The target was a putative quinol monooxygenase from Undibacterium arcticum: MNKFVLLVEFQVKPDDLTQFMDLVNANAHASVADEPGCLQFDVMQTLDDPCKVVLYEVYASENAFKEHMAMPHTQSFLAAGKPLVSGQKGLPMSRKAAPPIKHG

The starting binder was a 113-residue nanobody (VHH): EVQLVESGGGVVQPGGSLRLSCVASRIISSLNVMAWYRQTPGNQRDWLATIFGDGDTFYADSVKGRFTVSRDNAKNTVYLQMNSLRPEDTALYYCRDPLGDYWGQGTLVTVSS

Here is the predicted structure of the unmutated complex.
């Protein structure tokens, strides 16, 4: 079954980066902990621009993603994070292939 | 660049109804998700409702049962039907794409006797 994947890019205002990272990390942890349908929520910074923050989110289904969007922790993050960014872009996708993950 | 225009705000008595509209200048994304928020002076912006392109809807507990979000994809329009309005619903109402940069200017709703 294809998982629902969301890639989100934020351009964070430089003076607000620390506050934004605190907010997004809290949301990432709450999402994985409190949502059975949130399978993965990675928070990344690009190597050449630490103010460009990228989220890689994996949900069990599109309905699981819709439930994520209805969670209080998600909406709190979106409201509080909005003033801290100068740009945001989301790219929803269907995961078509997932070769087996190697364990170290 | 996509523009969002809210309209339909006004002054209404407690217990009254209003319907807000949010018109997008063009199709925004493959999910075509839109959300309604409101803000009072000096306070945080509160999420109210979300509607997805397929029509699925979600509501904050504070408005569940009183507010209904709907859409007309042919007109690139999302609506917020507000019933049983109370003075605490007085606010500036916004629509936006929560996954992107698309903005509305807001429409003012005043509920007063």
């Amino acid at each position: 079954m294809n998982k629902f994947v969301l890639l989100v890019e934020f351009q964070v205002k430089p003076d607000d980066l620390t506050q934004f990272m605190d907010l997004v990390n809290a949301n990432a942890h709450a999402s994985v902990a409190d949502e059975p349908g949130c399978l993965q929520f990675d928070v990344m910074q690009t190597l050449d621009d630490p103010c460009k923050v990228v989220l890689y989110e994996v949900y069990a289904s599109e309905n699981a993603f819709k439930e994520h969007m209805a969670m209080p922790h998600t909406q709190s993050f979106l409201a509080a994070g909005k003033p801290l960014v100068s740009g945001q872009k989301g790219l929803p996708m269907s995961r078509k292939a997932a070769p087996p993950i190697k364990h170290g | 660049e996509v523009q969002l225009v809210e309209s339909g705000g006004g002054v209404v008595q407690p217990g009254g109804s209003l319907r807000l509209s949010c018109v997008a200048s063009r199709i925004i994304s493959s999910l075509n998700v839109m959300a309604w928020y409101r803000q009072t002076p000096g306070n945080q912006r509160d999420w109210l409702a979300t509607i997805f392109g397929d029509g699925d809807t979600f509501y904050a507990d504070s408005v569940k049962g009183r507010f209904t979000v709907s859409r007309d994809n042919a007109k690139n329009t999302v609506y917020l039907q507000m019933n049983s309005l109370r003075p605490e619903d007085t606010a500036l109402y916004y629509c936006r794409d929560p996954l992107g940069d698309y903005w509305g200017q807001g429409t003012l709703v005043t509920v007063s006797s």

The site combined a helical surface, running from target Glu62 to Lys82, with neighbouring strands carrying target Phe4, Leu6 and Gln88 to Pro92. The nanobody's CDR2 and several framework residues lay against the helices, while CDR1 and CDR3 reached across to the strands. Numbering runs sequentially along each chain and follows no antibody scheme.

All structures and binding effects here were computed, not measured. Each trial made substitutions in the best nanobody so far, called the parent.

## Trial 1: D54E, D56S, F58W

Versus the parent, this triple CDR2 variant was predicted to be a far weaker binder. Binder Asp54 and Asp56 had both formed salt bridges with target Lys66, while binder Phe58 rested on target Lys66 and Ala70. The variant could not be placed reliably. Losing the charge at 56 may have hurt, but the substitutions were not separated.

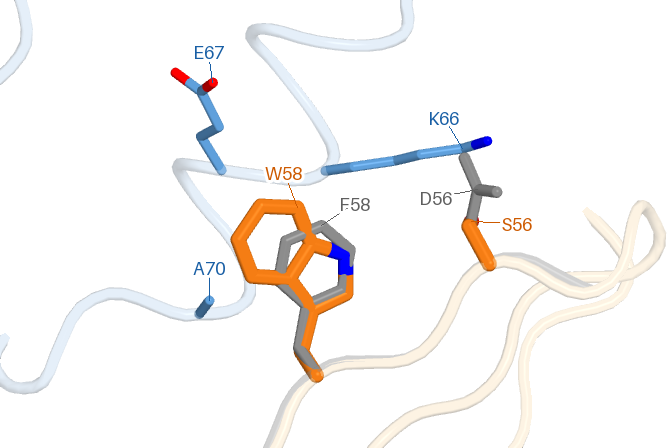
F58W and D56S overlaid on the parent's pose near target Lys66, Glu67 and Ala70, with old side chains gray, new ones orange and target residues blue. Here and below, any dashes link polar atoms that lie close in one sampled model; a bond that most other predictions lack is treated as absent in the text.

## Trial 2: F52L, G100A, D101T

For these substitutions, the model expected binding to fall sharply. In CDR2, Phe52 had covered target Phe65, Lys66 and Met69. In CDR3, Gly100 had made only glancing contact, and Asp101 had hydrogen-bonded to the backbone of target Gln88. No dependable pose emerged, so the loss of aromatic packing is only one possible cause.

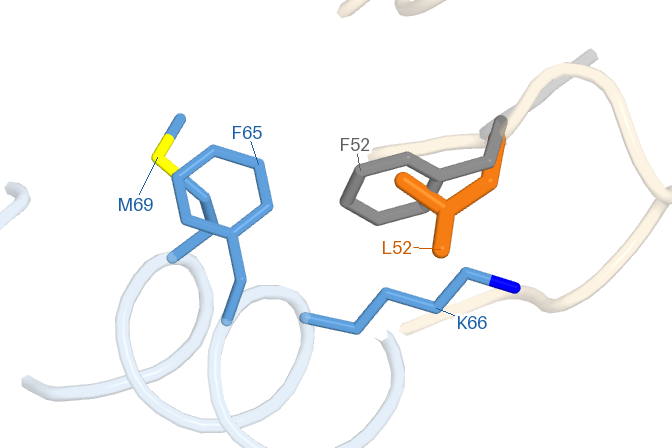
F52L overlaid on the parent's pose, beside target Phe65, Lys66 and Met69.

## Trial 3: L31Y

Per the model, L31Y probably enhanced recognition of the target. Leu31 in CDR1 had sat against target Phe4, Phe65 and Pro92. Tyrosine kept those contacts and added packing and a hydrogen bond with target Glu62. A ring tipped with a hydroxyl plausibly suited this hydrophobic patch with its acidic edge. L31Y was carried forward.

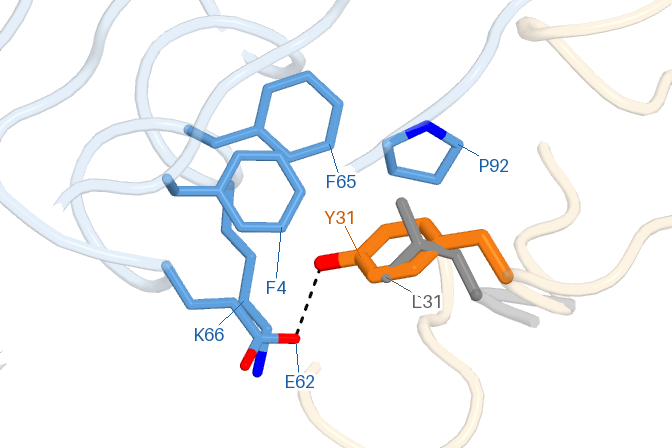
L31Y with target Phe4, Glu62, Phe65, Lys66 and Pro92.

## Trial 4: D56W

The predicted effect of D56W was much weaker binding. Asp56 in CDR2 had packed against target Lys66 and paired with its charge, whereas the variant had no trustworthy placement. Tryptophan is bulky and neutral, so the lost salt bridge, crowding or both could have been responsible.

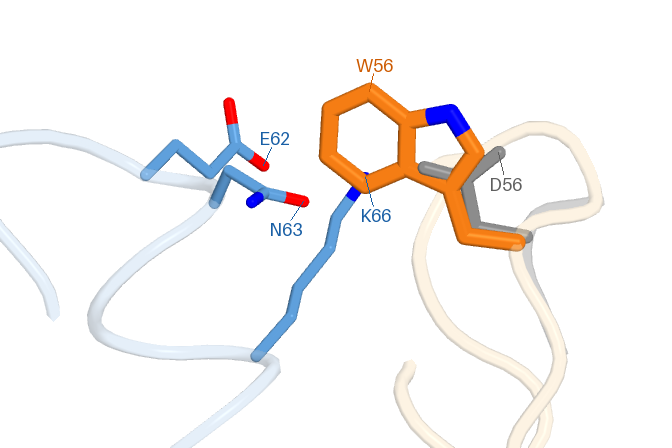
D56W superimposed on the parent's pose, near target Glu62, Asn63 and Lys66.

## Trial 5: F58K

The F58K variant's affinity was estimated to be close to the parent's. Phe58 in CDR2 had lain against target Lys66, Glu67 and Ala70. Lysine still packed against target Lys66 and Ala70 and formed a salt bridge with Glu67. Exchanging ring packing for an ion pair was apparently an even trade, and the parent stayed.

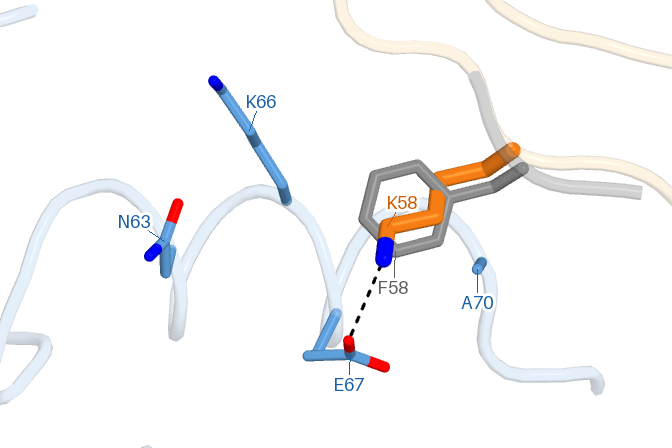
F58K with target Asn63, Lys66, Glu67 and Ala70.

## Trial 6: Y31R, L99F, D101L

With these substitutions, computed binding went down steeply. They removed the binder's Tyr31 ring and altered CDR3, where Leu99 had made a backbone hydrogen bond with target Gly90, and Asp101 had bonded to target Lys82 and Gln88. The model found no convincing arrangement, leaving the individual effects unresolved.

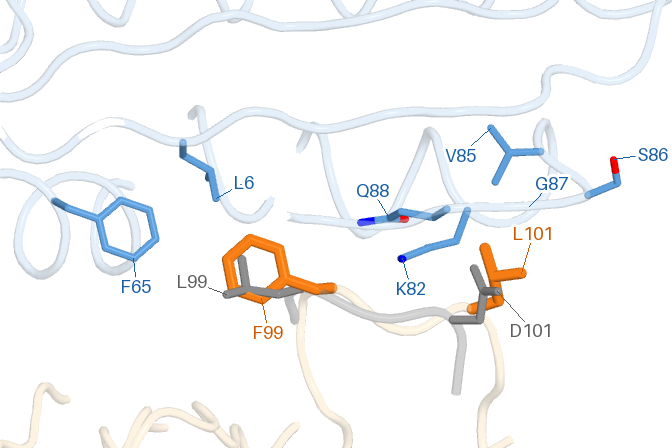
L99F and D101L with target Leu6, Phe65, Lys82 and Val85 to Gln88.

## Trial 7: F58K, G100N, D101G

Versus the parent, this variant was predicted to be the stronger binder. Binder Lys58 again paired with target Glu67. In CDR3, Gly100 had only brushed target Gln88, but Asn100 hydrogen-bonded to the backbone of target Gly90. Binder Gly101 kept a backbone bond to target Lys82 while giving up the aspartate's contacts with target Gly87 and Gln88.

Elsewhere, binder Arg96 traded a hydrogen bond to target Gln88 for packing against target Leu78, binder Leu99 gained a backbone bond to target Gln88, and binder Phe52 picked up contact with target Phe65. Since F58K alone had been neutral, the CDR3 pair probably contributed. All three substitutions were kept.

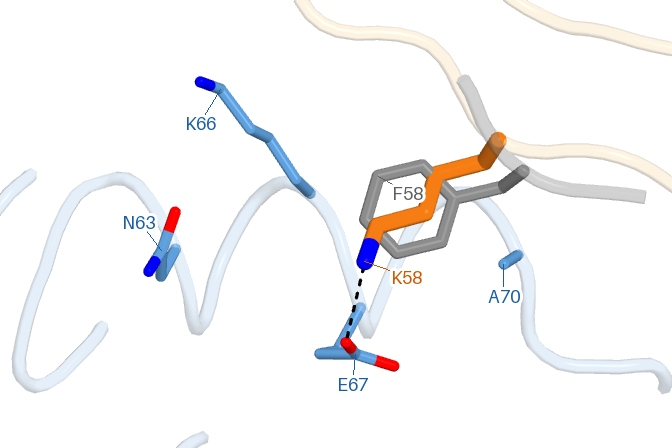
F58K beside target Asn63, Lys66, Glu67 and Ala70.

## Trial 8: Y31V, L99I, N100T

For this combination, the model expected a large drop in binding. Binder Val31 still reached target Pro92, but not Phe4 or Glu62. Binder Ile99 still touched target Leu6 but lost Phe65, and neither it nor binder Thr100 kept the hydrogen bonds to target Gly90. All three replacements branch close to the backbone, which may have limited their reach or fit.

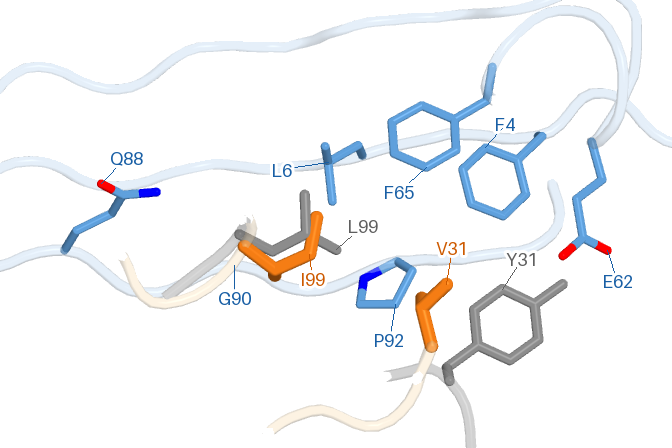
L99I and Y31V with target Phe4, Leu6, Glu62, Phe65, Gln88, Gly90 and Pro92.

## Trial 9: K58P, N100D, G101N

Per the model, these substitutions probably impaired recognition severely. Binder Asp100 kept the bond to target Gly90 and added a salt bridge with target Lys89, while binder Asn101 exchanged a backbone bond to target Lys82 for contact with Gln88. Binder Pro58, however, lost target Lys66 and Glu67 and only grazed Ala70. Those losses, or proline's backbone constraints, may have outweighed the new ion pair.

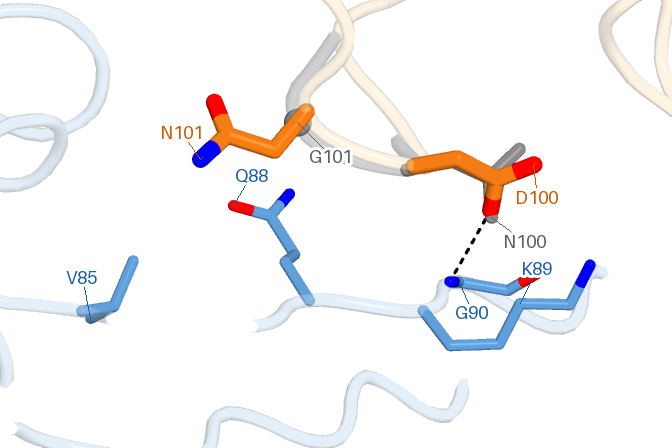
N100D and G101N with target Val85, Gln88, Lys89 and Gly90.

## Trial 10: D54G, D56W, L99D

The modelled effect of this set was far weaker binding. It removed both CDR2 carboxylates that had engaged target Lys66, and put a charge where binder Leu99 had met target Leu6 and Phe65. No reliable complex was obtained. D56W had already been damaging alone, so the cost of the others remained unclear.

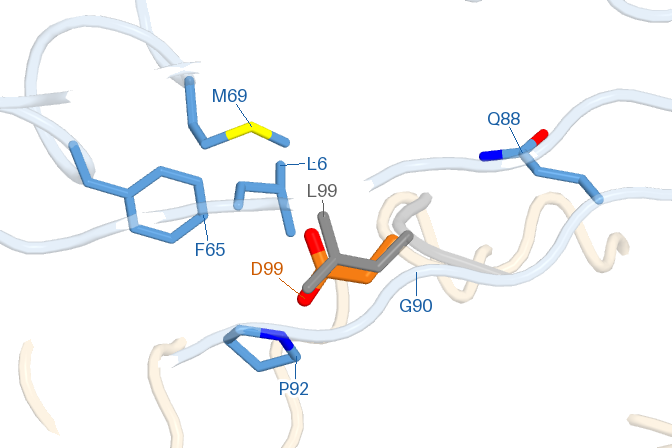
L99D overlaid on the parent's pose, among target Leu6, Phe65, Met69, Gln88, Gly90 and Pro92.

## Trial 11: S29G, S30R, P98V

This variant's affinity was estimated to be higher than the parent's. Neither CDR1 serine had made a lasting contact, and nor did Gly29, but Arg30 formed a salt bridge with target Glu62. In CDR3, Val98 preserved proline's packing against target Met69 and its backbone bond to target Gln88. The new charge pair is the most visible explanation, although it was not isolated. All three substitutions were carried forward.

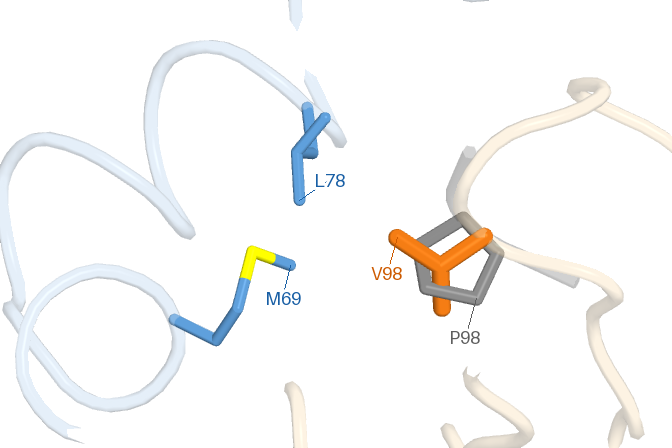
P98V with target Met69 and Leu78.

## Trial 12: D56R

With D56R, predicted binding went down sharply. The CDR2 arginine hydrogen-bonded to target Asn63 and still touched target Lys66, but the salt bridge was gone, and binder Lys58 also lost contact with that lysine. The new hydrogen bond apparently could not compensate for replacing an attraction with like charges.

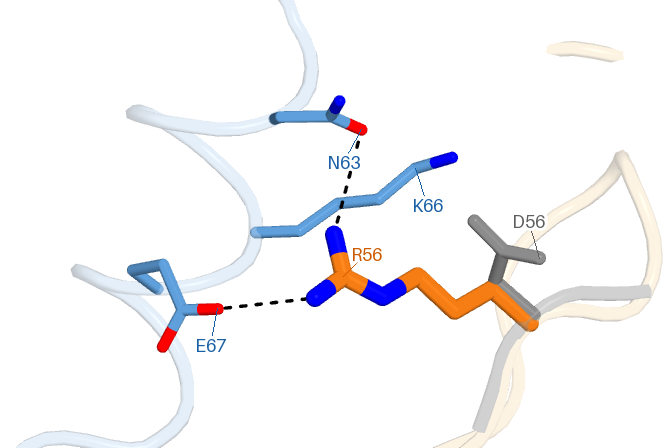
D56R with target Asn63, Lys66 and Glu67.

## Trial 13: N32S

Versus the parent, N32S was predicted to bind about equally well. Neither asparagine nor serine at this CDR1 position engaged the target consistently, which fits the neutral result. Binder Val98 gained contact with target Leu78 without evident benefit, and the substitution was not kept.

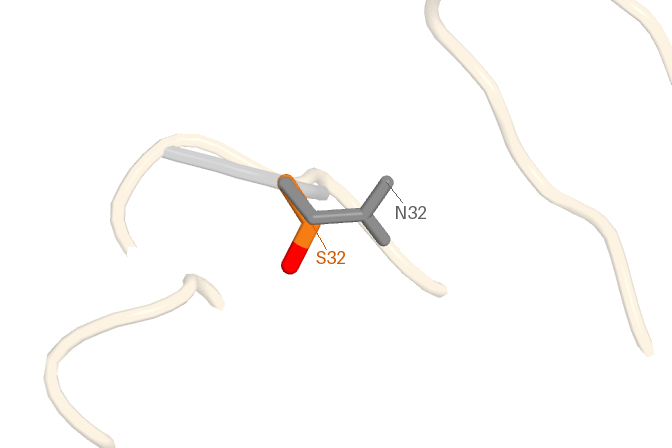
N32S, with no target residue near enough to be drawn.

## Trial 14: R30Y, Y31R, F52G

Here the model expected binding to fall a long way. Binder Arg30 had paired with target Glu62, binder Tyr31 had covered target Phe4 and Pro92, and binder Phe52 had lain over target Phe65, Lys66 and Met69. The variant had no well-defined pose, plausibly because a charge pair and both aromatic contacts were disturbed together.

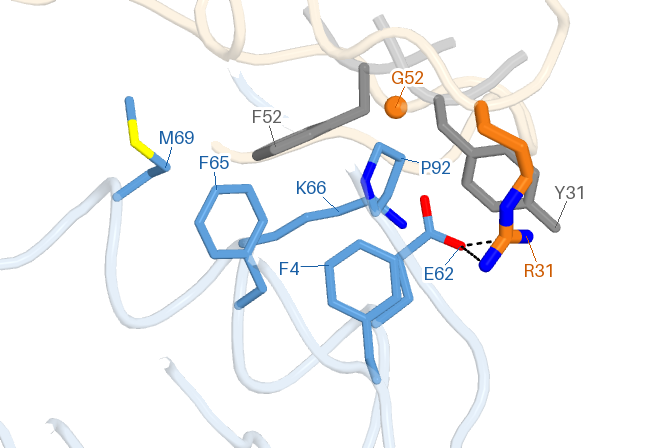
Y31R and F52G with target Phe4, Glu62, Phe65, Lys66, Met69 and Pro92.

## Trial 15: D56I, K58R, G101A

Per the model, this trio probably made recognition much poorer. Binder Arg58 retained the salt bridge with target Glu67 but lost contact with Lys66, and binder Ala101 packed against target Gln88, which glycine had only skimmed. Binder Ile56 touched target Lys66 but could not pair with its charge, again suggesting that packing alone was insufficient there.

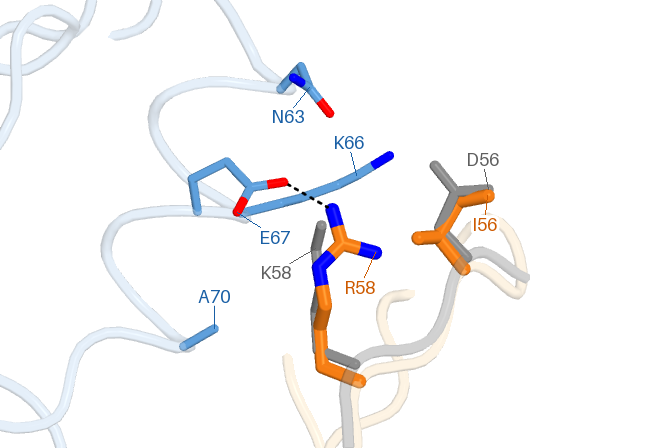
K58R and D56I with target Asn63, Lys66, Glu67 and Ala70.

## Trial 16: L99N

The computed effect of L99N was much weaker binding. The CDR3 asparagine kept the backbone hydrogen bonds to target Gln88 and Gly90, but lost leucine's packing against target Leu6 and Pro92. Binder Val98 also came away from target Met69. Because the two side chains are similar in size, this points to a need for hydrophobic contact.

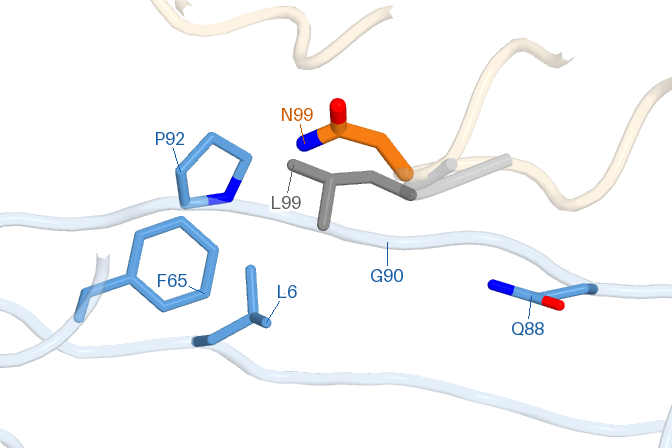
L99N with target Leu6, Phe65, Gln88, Gly90 and Pro92.

## Trial 17: Y31N, R96W, N100S

This variant's affinity was estimated to be lower than the parent's. Binder Asn31 lost target Phe4 and Pro92, and its neighbour Arg30 lost the salt bridge with target Glu62. In CDR3, Trp96 packed against target Leu78 and Lys82 but lacked arginine's bond to the Leu78 backbone, and binder Ser100 no longer bonded to target Gly90. The added packing seemingly failed to offset these losses.

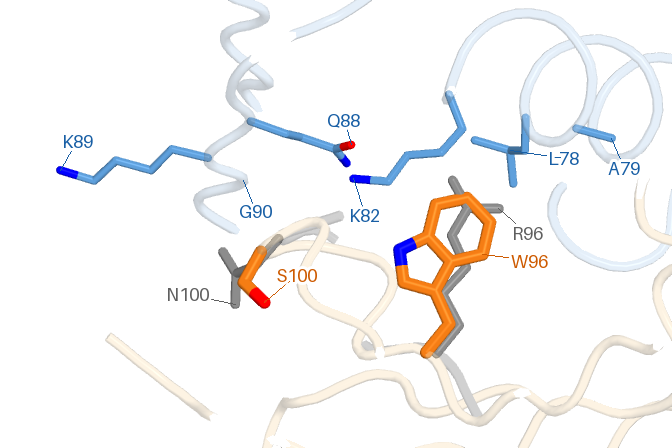
R96W and N100S with target Leu78, Ala79, Lys82, Gln88, Lys89 and Gly90.

## Trial 18: D56N, L99F, G101S

With these substitutions, modelled binding went down heavily. D56N neutralised a partner of target Lys66, L99F enlarged the side chain facing target Leu6 and Pro92, and G101S replaced a glycine that had scarcely met the target. With no credible pose for the variant, contacts could not show which mattered most.

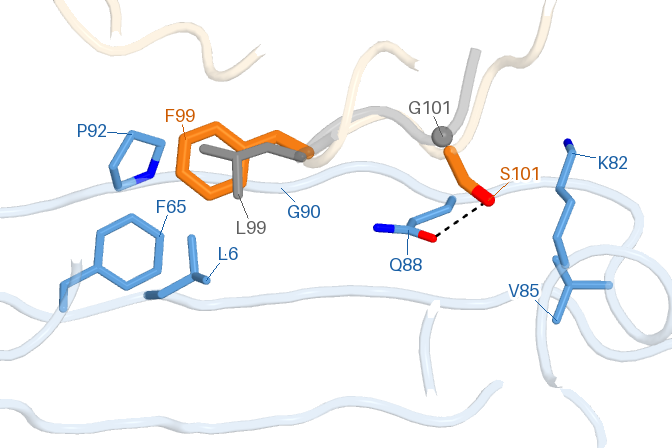
L99F and G101S with target Leu6, Phe65, Lys82, Val85, Gln88, Gly90 and Pro92.

## The resulting design

The best design overall came from trial 11: EVQLVESGGGVVQPGGSLRLSCVASRIIGRYNVMAWYRQTPGNQRDWLATIFGDGDTKYADSVKGRFTVSRDNAKNTVYLQMNSLRPEDTALYYCRDVLNGYWGQGTLVTVSS

It carried S29G, S30R, L31Y, F58K, P98V, G100N and D101G. It was predicted to bind far better than the starting nanobody, with a confidently modelled interface.

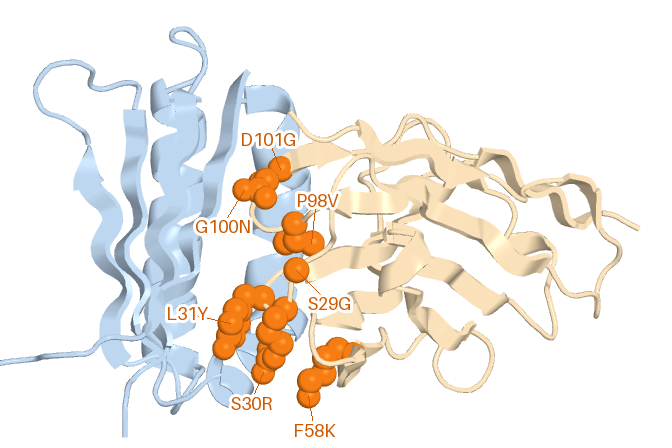
The whole final complex, with the target pale blue, the binder pale orange and side chains that differ from the start as orange spheres.

The predictions most clearly favor aspartate at binder position 56, facing target Lys66, and leucine at binder position 99, packed against the target's strands while its backbone bonds to Gln88 and Gly90. They also favor tyrosine at binder position 31, over target Phe4 and Pro92.

With support only from combined substitutions, they favor binder Arg30 opposite target Glu62, an aromatic binder Phe52 over target Phe65 and Met69, and binder Asn100 bonding to the target's backbone, followed by glycine. Binder Asp54, Arg96 and Val98 and the framework aromatics Tyr37, Trp47 and Trp103 supplied further contacts. Binder position 58 accepted phenylalanine or lysine, and 32 accepted asparagine or serine.

On the binder, the predictions argue against removing or reversing the charge at 56 and against a polar side chain at 99. More tentatively, they discourage reshaping Leu99, placing proline at 58, or giving up the rings at 31 and 52.